An arginine stands at the rim of an otherwise largely nonpolar helical patch on the target, a transcriptional regulator from Devosiaceae. The binder is a nanobody, and both chains are numbered sequentially as shown. All structures and binding effects described here are computed, not measured.

Target, possibly a single domain of the protein: MTPDFTPPELDQLLHQPTRTRIVAYLAARQEASFSELKRVLQLSDGNLKSHLQKLENAAYLQSHQLGGDGRPQSIYRLSKKGHAALVDYVKQLQVLMPTADLASEQHLSRPLAPKPTN

Starting nanobody: DVQLVESGGGLVQPGGSLRLSCAASGRSIIFDPNGWFRQAPGKAREFVVAILLGVTFNDAVSLEGRFTISRDNAKNTVYLQINSLRPEDTAVYYCASKSLKGSITVDEAEPYDYWGQGTLVTVSS

Predicted starting complex, target first:
């Protein structure tokens, strides 16, 4: 789909592939170091740092440092605001999907959806 | 509510391949966490692979990269490609989905809200 400047209004900060991936990873893993994010996302230091700064400036991320030997590690996690923003972003993407009215809950021949045994 | 229906299971020989499908209805799942799990007879259900917003989560060491998740957004469908099948891959395979809210753990079964009925994969030798 070619975007025509996002109606409805999508979160400009999250509507960017690298920042989407950072936020998705942190949502799933809870915390990650800079080195882990760099490795998983295959980014340069500068590129990753730039995206993390934008997310942190918006208070979507929080960071804290571990280690006290002069080689601190920055550990990042999604803030409550960042998590809510991700949820809202996903809801807006779902509004843009054309399947909401066409895919009724009874559209397919439907088995009960059992939970697997834990 | 989301309904998930798996298909594509069956009897295959060792070394073969299968592509499982998980068709979703009710609403779009392409922006939610989507995962595949399996349960062999007499064993606990185990995580296979998941995807969230273009990021894949797998246990590559234990599965040796033989399991690949993908999606067809237009069909609201998630796939599991299983290559180099082995007898120990015999299991019922389940697809799962959850709404993106609260804590988002993708590699454990408990947080997933919606499950399919499962599709049996049997690898004979």
């Amino acid at each position: 789909m070619t975007p025509d400047f996002t109606p409805p209004e999508l979160d400009q900060l999250l509507h960017q592939p690298t920042r989407t991936r950072i936020v998705a990873y942190l949502a799933a893993r809870q915390e990650a170091s800079f080195s882990e994010l760099k490795r998983v996302l295959q980014l340069s230091d500068g590129n990753l740092k730039s995206h993390l700064q934008k997310l942190e400036n918006a208070a979507y991320l929080q960071s804290h440092q571990l280690g006290g030997d002069g080689r601190p590690q920055s550990i990042y996690r999604l803030s409550k605001k960042g998590h809510a923003a991700l949820v809202d972003y996903v809801k807006q993407l779902q509004v843009l999907m054309p399947t909401a009215d066409l895919a009724s809950e009874q559209h397919l021949s439907r088995p009960l959806a059992p939970k697997p045994t834990n | 509510d989301v309904q998930l229906v798996e298909s594509g299971g069956g009897l295959v020989q060792p070394g073969g391949s299968l592509r499982l499908s998980c068709a979703a209805s009710g609403r779009s799942i392409i922006f939610d966490p989507n995962g595949w799990f399996r349960q062999a007879p007499g064993k606990a259900r185990e995580f296979v692979v998941a995807i969230l917003l273009g990021v894949t989560f797998n246990d590559a060491v234990s599965l040796e990269g033989r399991f690949t998740i993908s999606r067809d957004n237009a069909k609201n469908t998630v796939y599991l490609q299983i290559n180099s099948l082995r007898p120990e891959d015999t299991a019922v395979y389940y697809c799962a989905s959850k709404s993106l809210k609260g804590s988002i753990t993708v590699d454990e079964a408990e947080p997933y809200d919606y499950w399919g009925q499962g599709t049996l994969v049997t690898v004979s030798s």

That arginine, target R29, forms a salt bridge with binder D107 in CDR3. CDR2 covers the target helix running from T20 to R29, while CDR1 reaches the target between V90 and M97. Each mutant is built on the incumbent, the best design so far, and compared with it. Mutations always refer to the binder and carry forward only when a mutant becomes the incumbent.

The first mutant combines R27S and D32E in CDR1, where both original residues graze target Q94 and the arginine also brushes target A103. It is predicted to bind more weakly. No reliable binding pose emerges, and such faint original contacts do not explain the loss.

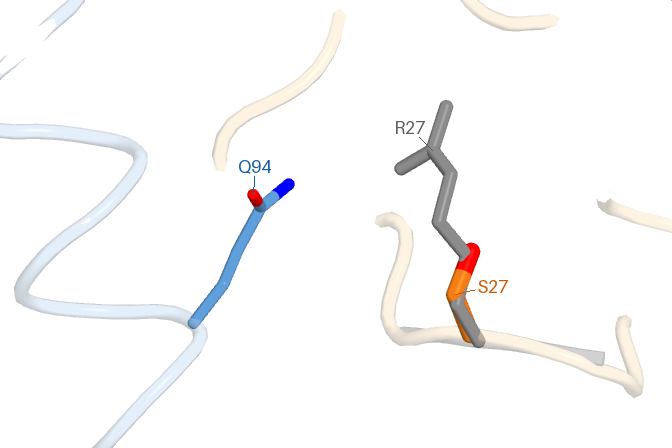
R27S overlaid on the earlier pose beside target Q94, with the old side chain gray, the new one orange and the target blue. Dashes in these pictures mark polar contacts in a single prediction; the text goes by what most predictions agree on, which may be fewer bonds.

G26I, R27L and F31I also alter CDR1. Binder G26 shares a backbone hydrogen bond with target A103, binder R27 makes only light contact, and binder F31 lies against target V90, L93, Q94 and M97. Predicted affinity decreases. The complex cannot be placed with confidence; losing either glycine's flexibility or the ring's broad surface could be responsible.

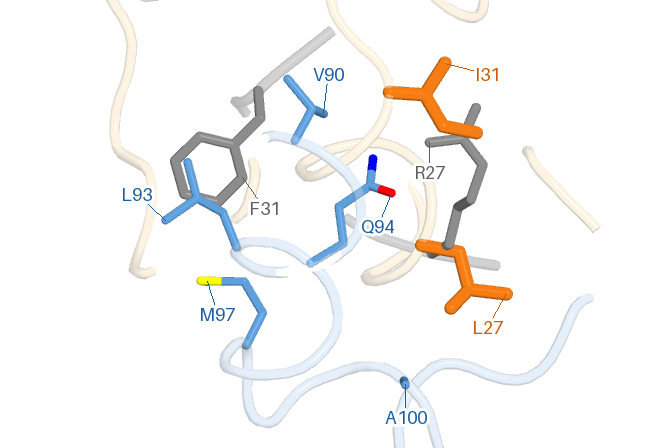
F31I and R27L overlaid on the earlier pose, with target V90, L93, Q94 and M97.

D32Y and L53F replace an aspartate that skims target Q94 and a CDR2 leucine that rests on target T20, A24 and V90. The pair is computed to be unfavorable. The new geometry is uncertain, though a rigid ring may fit poorly in the leucine's space.

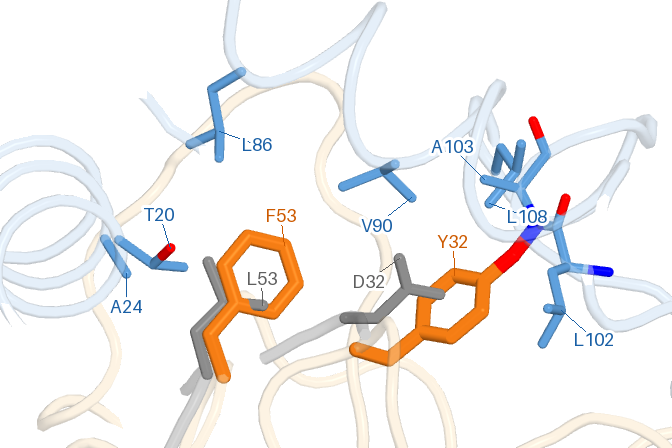
L53F and D32Y, shown with target T20, A24, L86 and V90.

S28T in CDR1 comes with K101R in CDR3. The serine lightly touches target Q94 and T99, and the lysine target H83. This mutant is expected to be a much stronger binder and becomes the incumbent. In a shifted pose, the threonine grazes target Q94 and M97 and the arginine target V87. Contacts this slight do not account for the gain, which may come from repositioning of the whole nanobody.

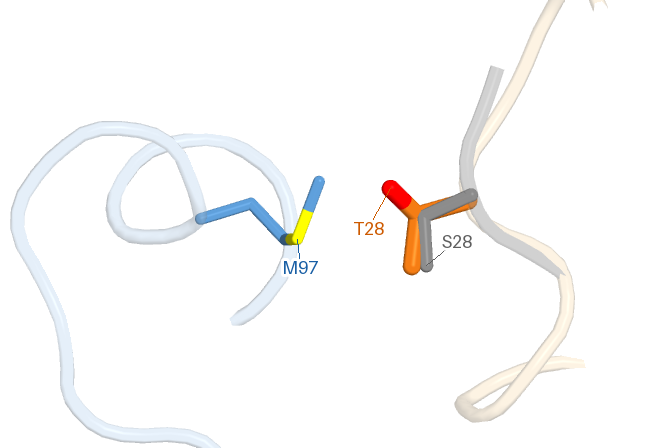
S28T beside target M97, with the old binder overlaid on the new pose.

G54S changes a CDR2 glycine with no persistent target contact, and I104L a CDR3 isoleucine seated on target A27. Together they decrease predicted affinity sharply. The nanobody moves, with the serine brushing target R21 and the leucine meeting target A27 and L86. These added contacts leave the loss unexplained, although both mutations could alter loop shape.

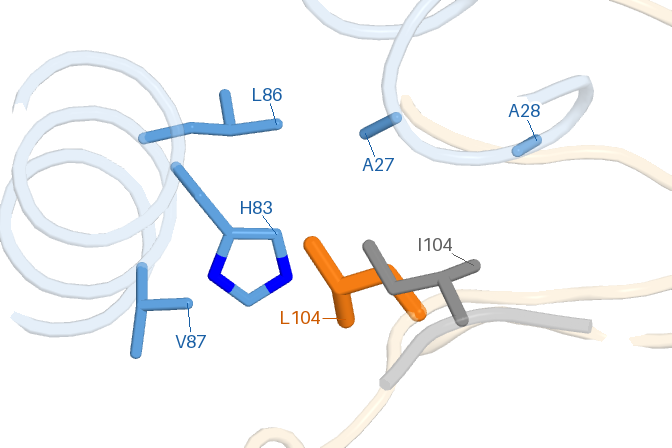
I104L among target A27, A28, H83, L86 and V87.

T28D, L52R and I104G span all three loops. The threonine grazes target Q94 and M97, the leucine covers target A24, and the isoleucine covers target A27. The mutant is predicted to bind far more weakly, and no dependable pose is found. Placing charges near nonpolar surface and deleting a hydrophobic side chain are both plausible costs.

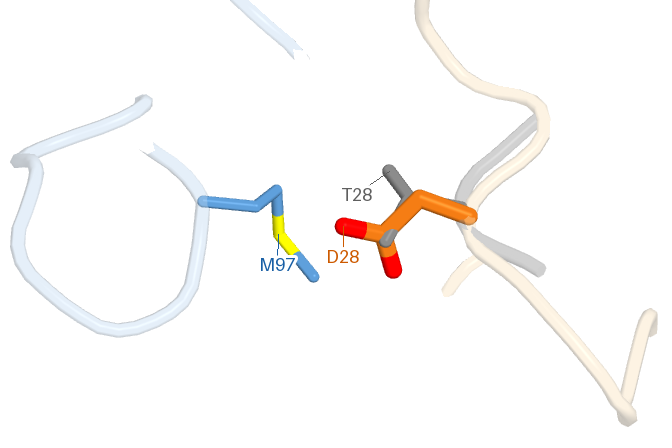
T28D overlaid on the earlier pose beside target M97.

L52F is next combined with L100V and T105P in CDR3. Binder L52 contacts target A24, binder L100 contacts target L86, V87 and V90, and the threonine has no lasting partner. Predicted affinity increases, and all three mutations are kept. After a shift in pose, the phenylalanine spans target A24, L86 and V90, the valine retains target V87 and V90, and the proline skims target A28. The ring may help by bridging two target helices, but its effect is not isolated.

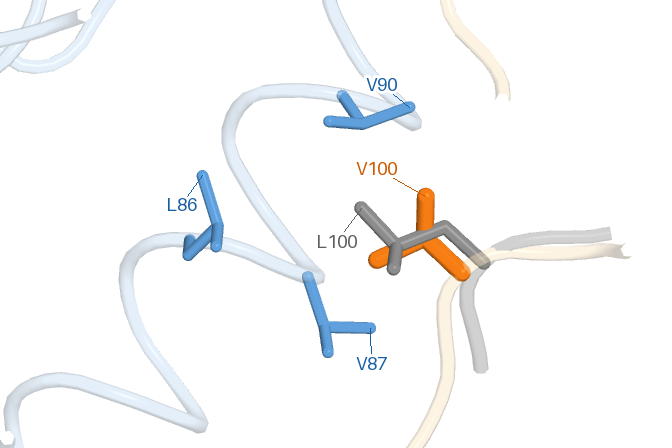
L100V with target L86, V87 and V90.

L53Y and V106D replace a leucine lying on target T20 and A24 and a CDR3 valine lying on target A28. The result is expected to be a much weaker binder. Its pose is unresolved. A ring at binder position 53 may again be too bulky, and an alanine methyl group offers aspartate nothing in return for shedding water.

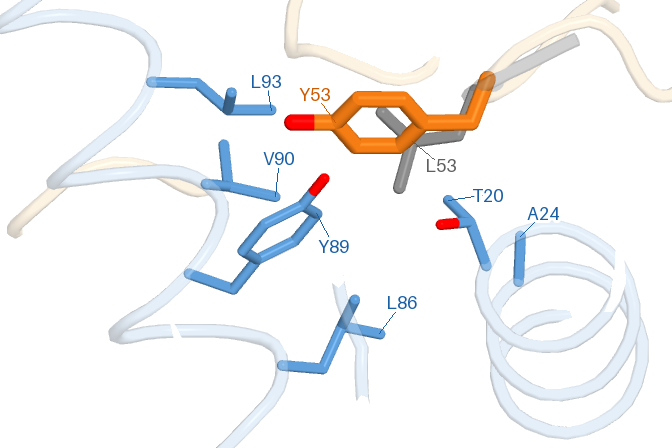
L53Y overlaid on the earlier pose, with target T20, A24, Y89 and V90.

K98R and V100F act in CDR3, on a lysine without stable target contact and the valine against target V87 and V90. Predicted affinity is essentially unchanged, so the incumbent stays. The arginine finds no steady partner, while the phenylalanine additionally reaches target A27 and L86. Binder S103 takes over hydrogen bonding to target H83 from the backbone of binder G102, and binder I104 leaves target A27. Gains and losses may roughly cancel.

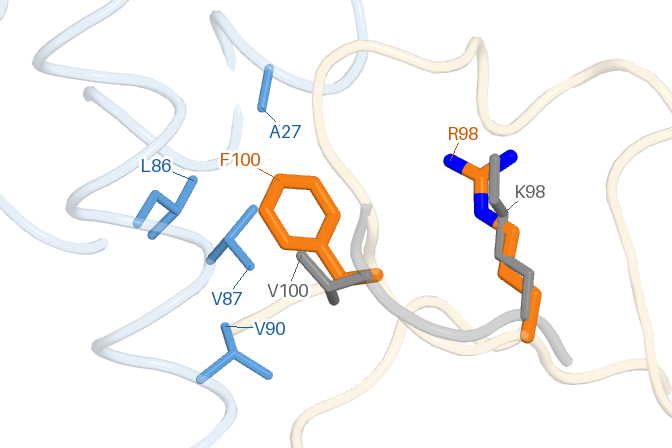
V100F and K98R, shown with target A27, L86, V87 and V90.

S103Y and A109P also lie in CDR3, where the serine just reaches target Q30 and the alanine has no consistent contact. This mutant is predicted to bind more tightly and replaces the incumbent. The tyrosine settles against target Q30, whereas the proline remains unengaged. The ring's larger surface is a likely contributor, though proline could also help by stiffening the loop.

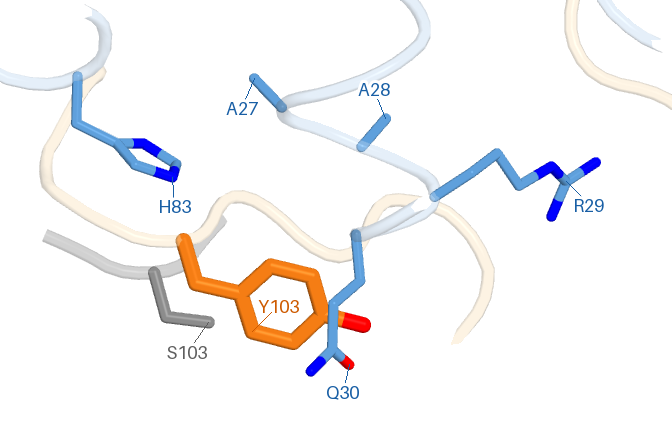
S103Y near target A27, A28, R29, Q30 and H83.

T28K and F52N revisit two mutated positions. Binder T28 now rests on target M97 and hydrogen bonds through its backbone to target Q94, as well as to the backbone of target P98. Binder F52 covers target A24, L86 and V90. The combination is computed to be strongly unfavorable and yields no trustworthy pose. Asparagine probably suits that nonpolar patch poorly, and a long lysine may not reproduce threonine's close fit.

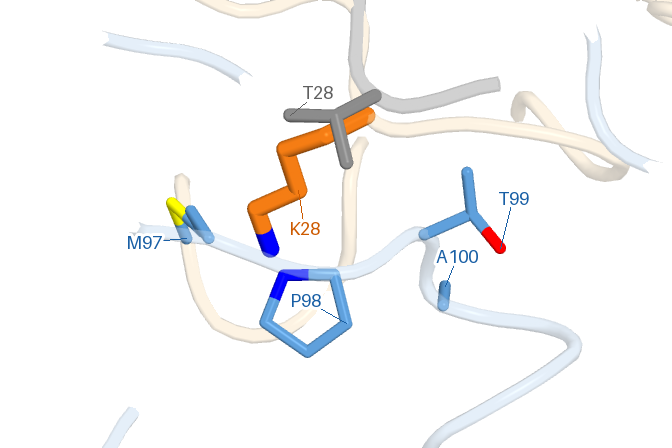
T28K overlaid on the earlier pose, with target M97, P98, T99 and A100.

F57L, V100I and Y103H change the CDR2 ring lying across target Y25, A28 and R29, the valine on target V87 and V90, and the tyrosine on target Q30. Weaker binding is predicted. The leucine keeps the ring's partners, the isoleucine meets target L86 and V90, and the histidine only grazes target Q30. As the pose shifts, binder N58 gains a backbone hydrogen bond to target R29, but binder T28 and D32 lose their bonds to target Q94. Those losses and the smaller side chains may outweigh the new bond.

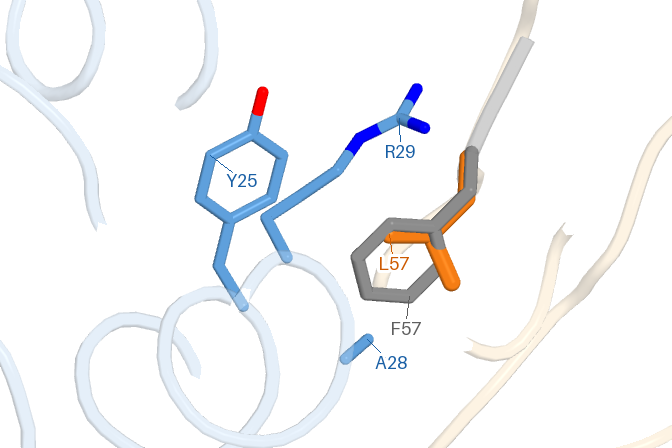
F57L with target Y25, A28 and R29, the old binder overlaid on the new pose.

V55Y and F57Y put tyrosines into CDR2, where the valine touches target R21 and Y25 and the phenylalanine target Y25, A28 and R29. Predicted affinity decreases steeply. With no well-defined pose the cause is uncertain, but crowding at binder position 55 or a buried hydroxyl is plausible.

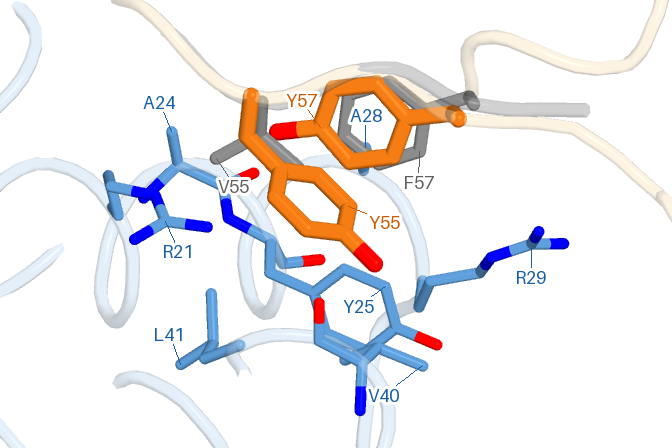
F57Y and V55Y, shown with target R21, Y25, A28 and R29.

F31W, G54P and D107E alter the ring on target L93, Q94 and M97, the glycine now brushing target R21, and the aspartate paired with target R29. This mutant is expected to be a far weaker binder. In its shifted pose the salt bridge survives, the proline lies on target T20 and R21, and binder L53 gains target V90. The tryptophan trades target M97 for target L102. That displacement, or backbone strain from proline, may cost more than the new contacts return.

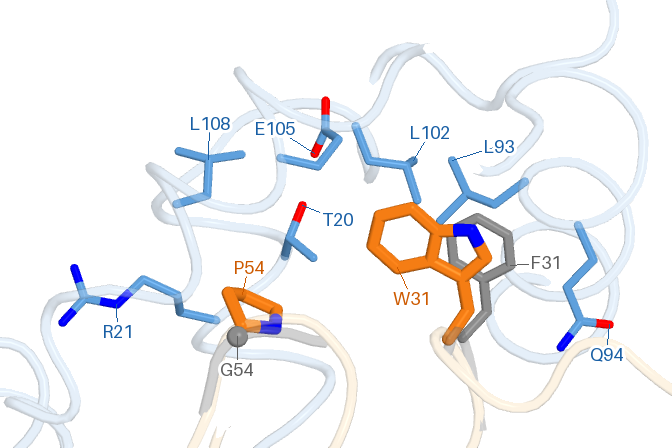
F31W and G54P with target T20, R21, L93, Q94 and L102, the old binder overlaid on the new pose.

V55I, Y103V and V106S replace the valine on target R21 and Y25, the tyrosine on target Q30 and the valine on target A28. The set is computed to be highly unfavorable. The isoleucine keeps only target R21, the new valine skims target H83, and the serine disengages. The nanobody shifts, bringing binder P33, F47 and F52 onto target A28, R29 and A27, respectively. Meanwhile, binder F31 loses target L93 and M97, and binder T28 its bond to target Q94, suggesting that changes in the other loops can unseat CDR1.

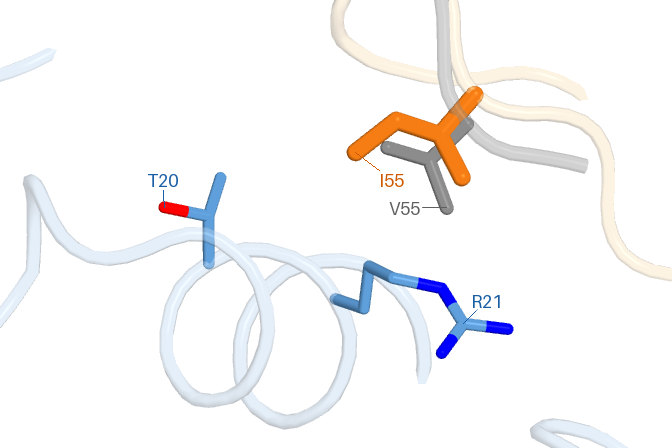
V55I with target T20 and R21, the old binder overlaid on the new pose.

R27K and F57N replace an arginine that now hydrogen bonds to target Q94 and the ring over target Y25, A28 and R29. The mutant is predicted to bind much more weakly. The pose changes, leaving the lysine in faint contact with target Q94 and L102 and the asparagine hydrogen bonded to target R29. That bond probably cannot replace broad aromatic packing.

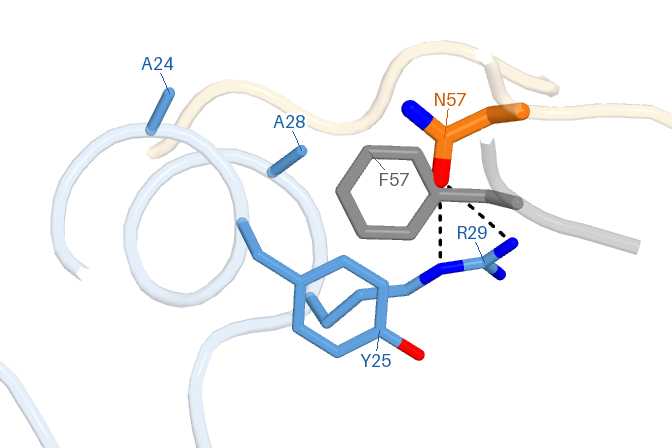
F57N with target A24, Y25, A28 and R29.

R27K is then paired with D32E and V106R. Binder R27 and D32 both hydrogen bond to target Q94, and the valine sits on target A28. A large decrease in predicted affinity follows. In the altered pose, the lysine and glutamate merely brush target Q94, the latter also target V90, and the new arginine grazes target Q30. Binder Y103 and I104 lose their packing on target Q30 and A27. Conserving charge apparently does not conserve hydrogen-bond geometry, and the arginine may disturb CDR3.

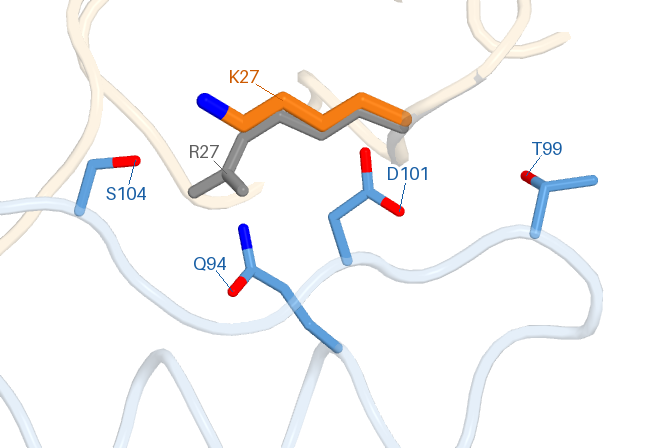
R27K with target Q94, T99, D101 and S104, the old binder overlaid on the new pose.

I30W and Y114G change a CDR1 isoleucine against target M97 and a CDR3 tyrosine with no sustained target contact. They are computed to be very unfavorable. The tryptophan still meets target M97, but the nanobody moves and binder T28 loses its backbone bond to target Q94. The added bulk may displace CDR1, or the glycine may deprive CDR3 of internal support.

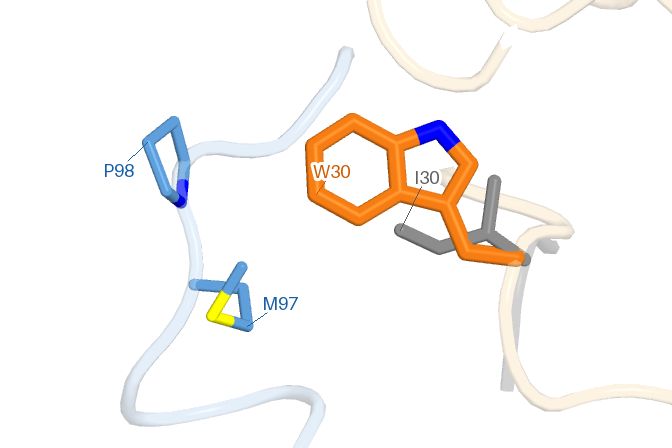
I30W beside target M97 and P98.

The best design overall carries S28T, L52F, L100V, K101R, S103Y, T105P and A109P, and is predicted to bind far more tightly than the starting nanobody, with a confidently modelled interface.

Final nanobody: DVQLVESGGGLVQPGGSLRLSCAASGRTIIFDPNGWFRQAPGKAREFVVAIFLGVTFNDAVSLEGRFTISRDNAKNTVYLQINSLRPEDTAVYYCASKSVRGYIPVDEPEPYDYWGQGTLVTVSS

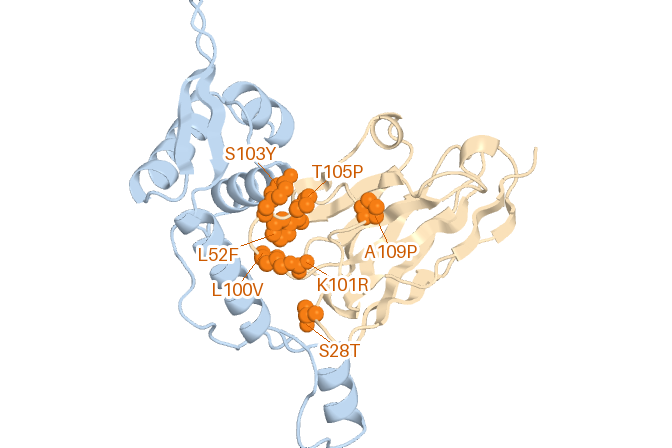
The final complex, with the target pale blue, the binder pale orange and side chains that differ from the start as orange spheres.

The predictions favor a closely fitted nonpolar center. Binder F52 bridges target A24, L86 and V90, and binder F57 covers target Y25, A28 and R29. Around these rings, the aliphatic binder residues L53, V55, I104 and V106 follow the target helix from T20 to A28. Binder V100 covers target V87 and V90, at a position that appears to tolerate a larger hydrophobic residue.

At the edges, the predictions favor specific polar contacts backed by packing. Target Q94 takes hydrogen bonds from binder R27, D32 and the backbone of T28, while binder I30 and F31 cover target M97. In CDR3, the binder's G102 backbone bonds to target H83, its aromatic Y103 lies on target Q30, and its acidic D107 pairs with target R29.

Because every mutant carries several mutations, lessons about single positions remain inferences. The predictions nonetheless argue against polar or charged side chains at binder positions 52, 57 and 106, charge at 28, aromatic rings at 53 and 55, tryptophan at 30 and 31, and replacing the glycine at 54. They also disfavor changes that pull CDR1 away from target Q94 and M97, even when new contacts appear elsewhere.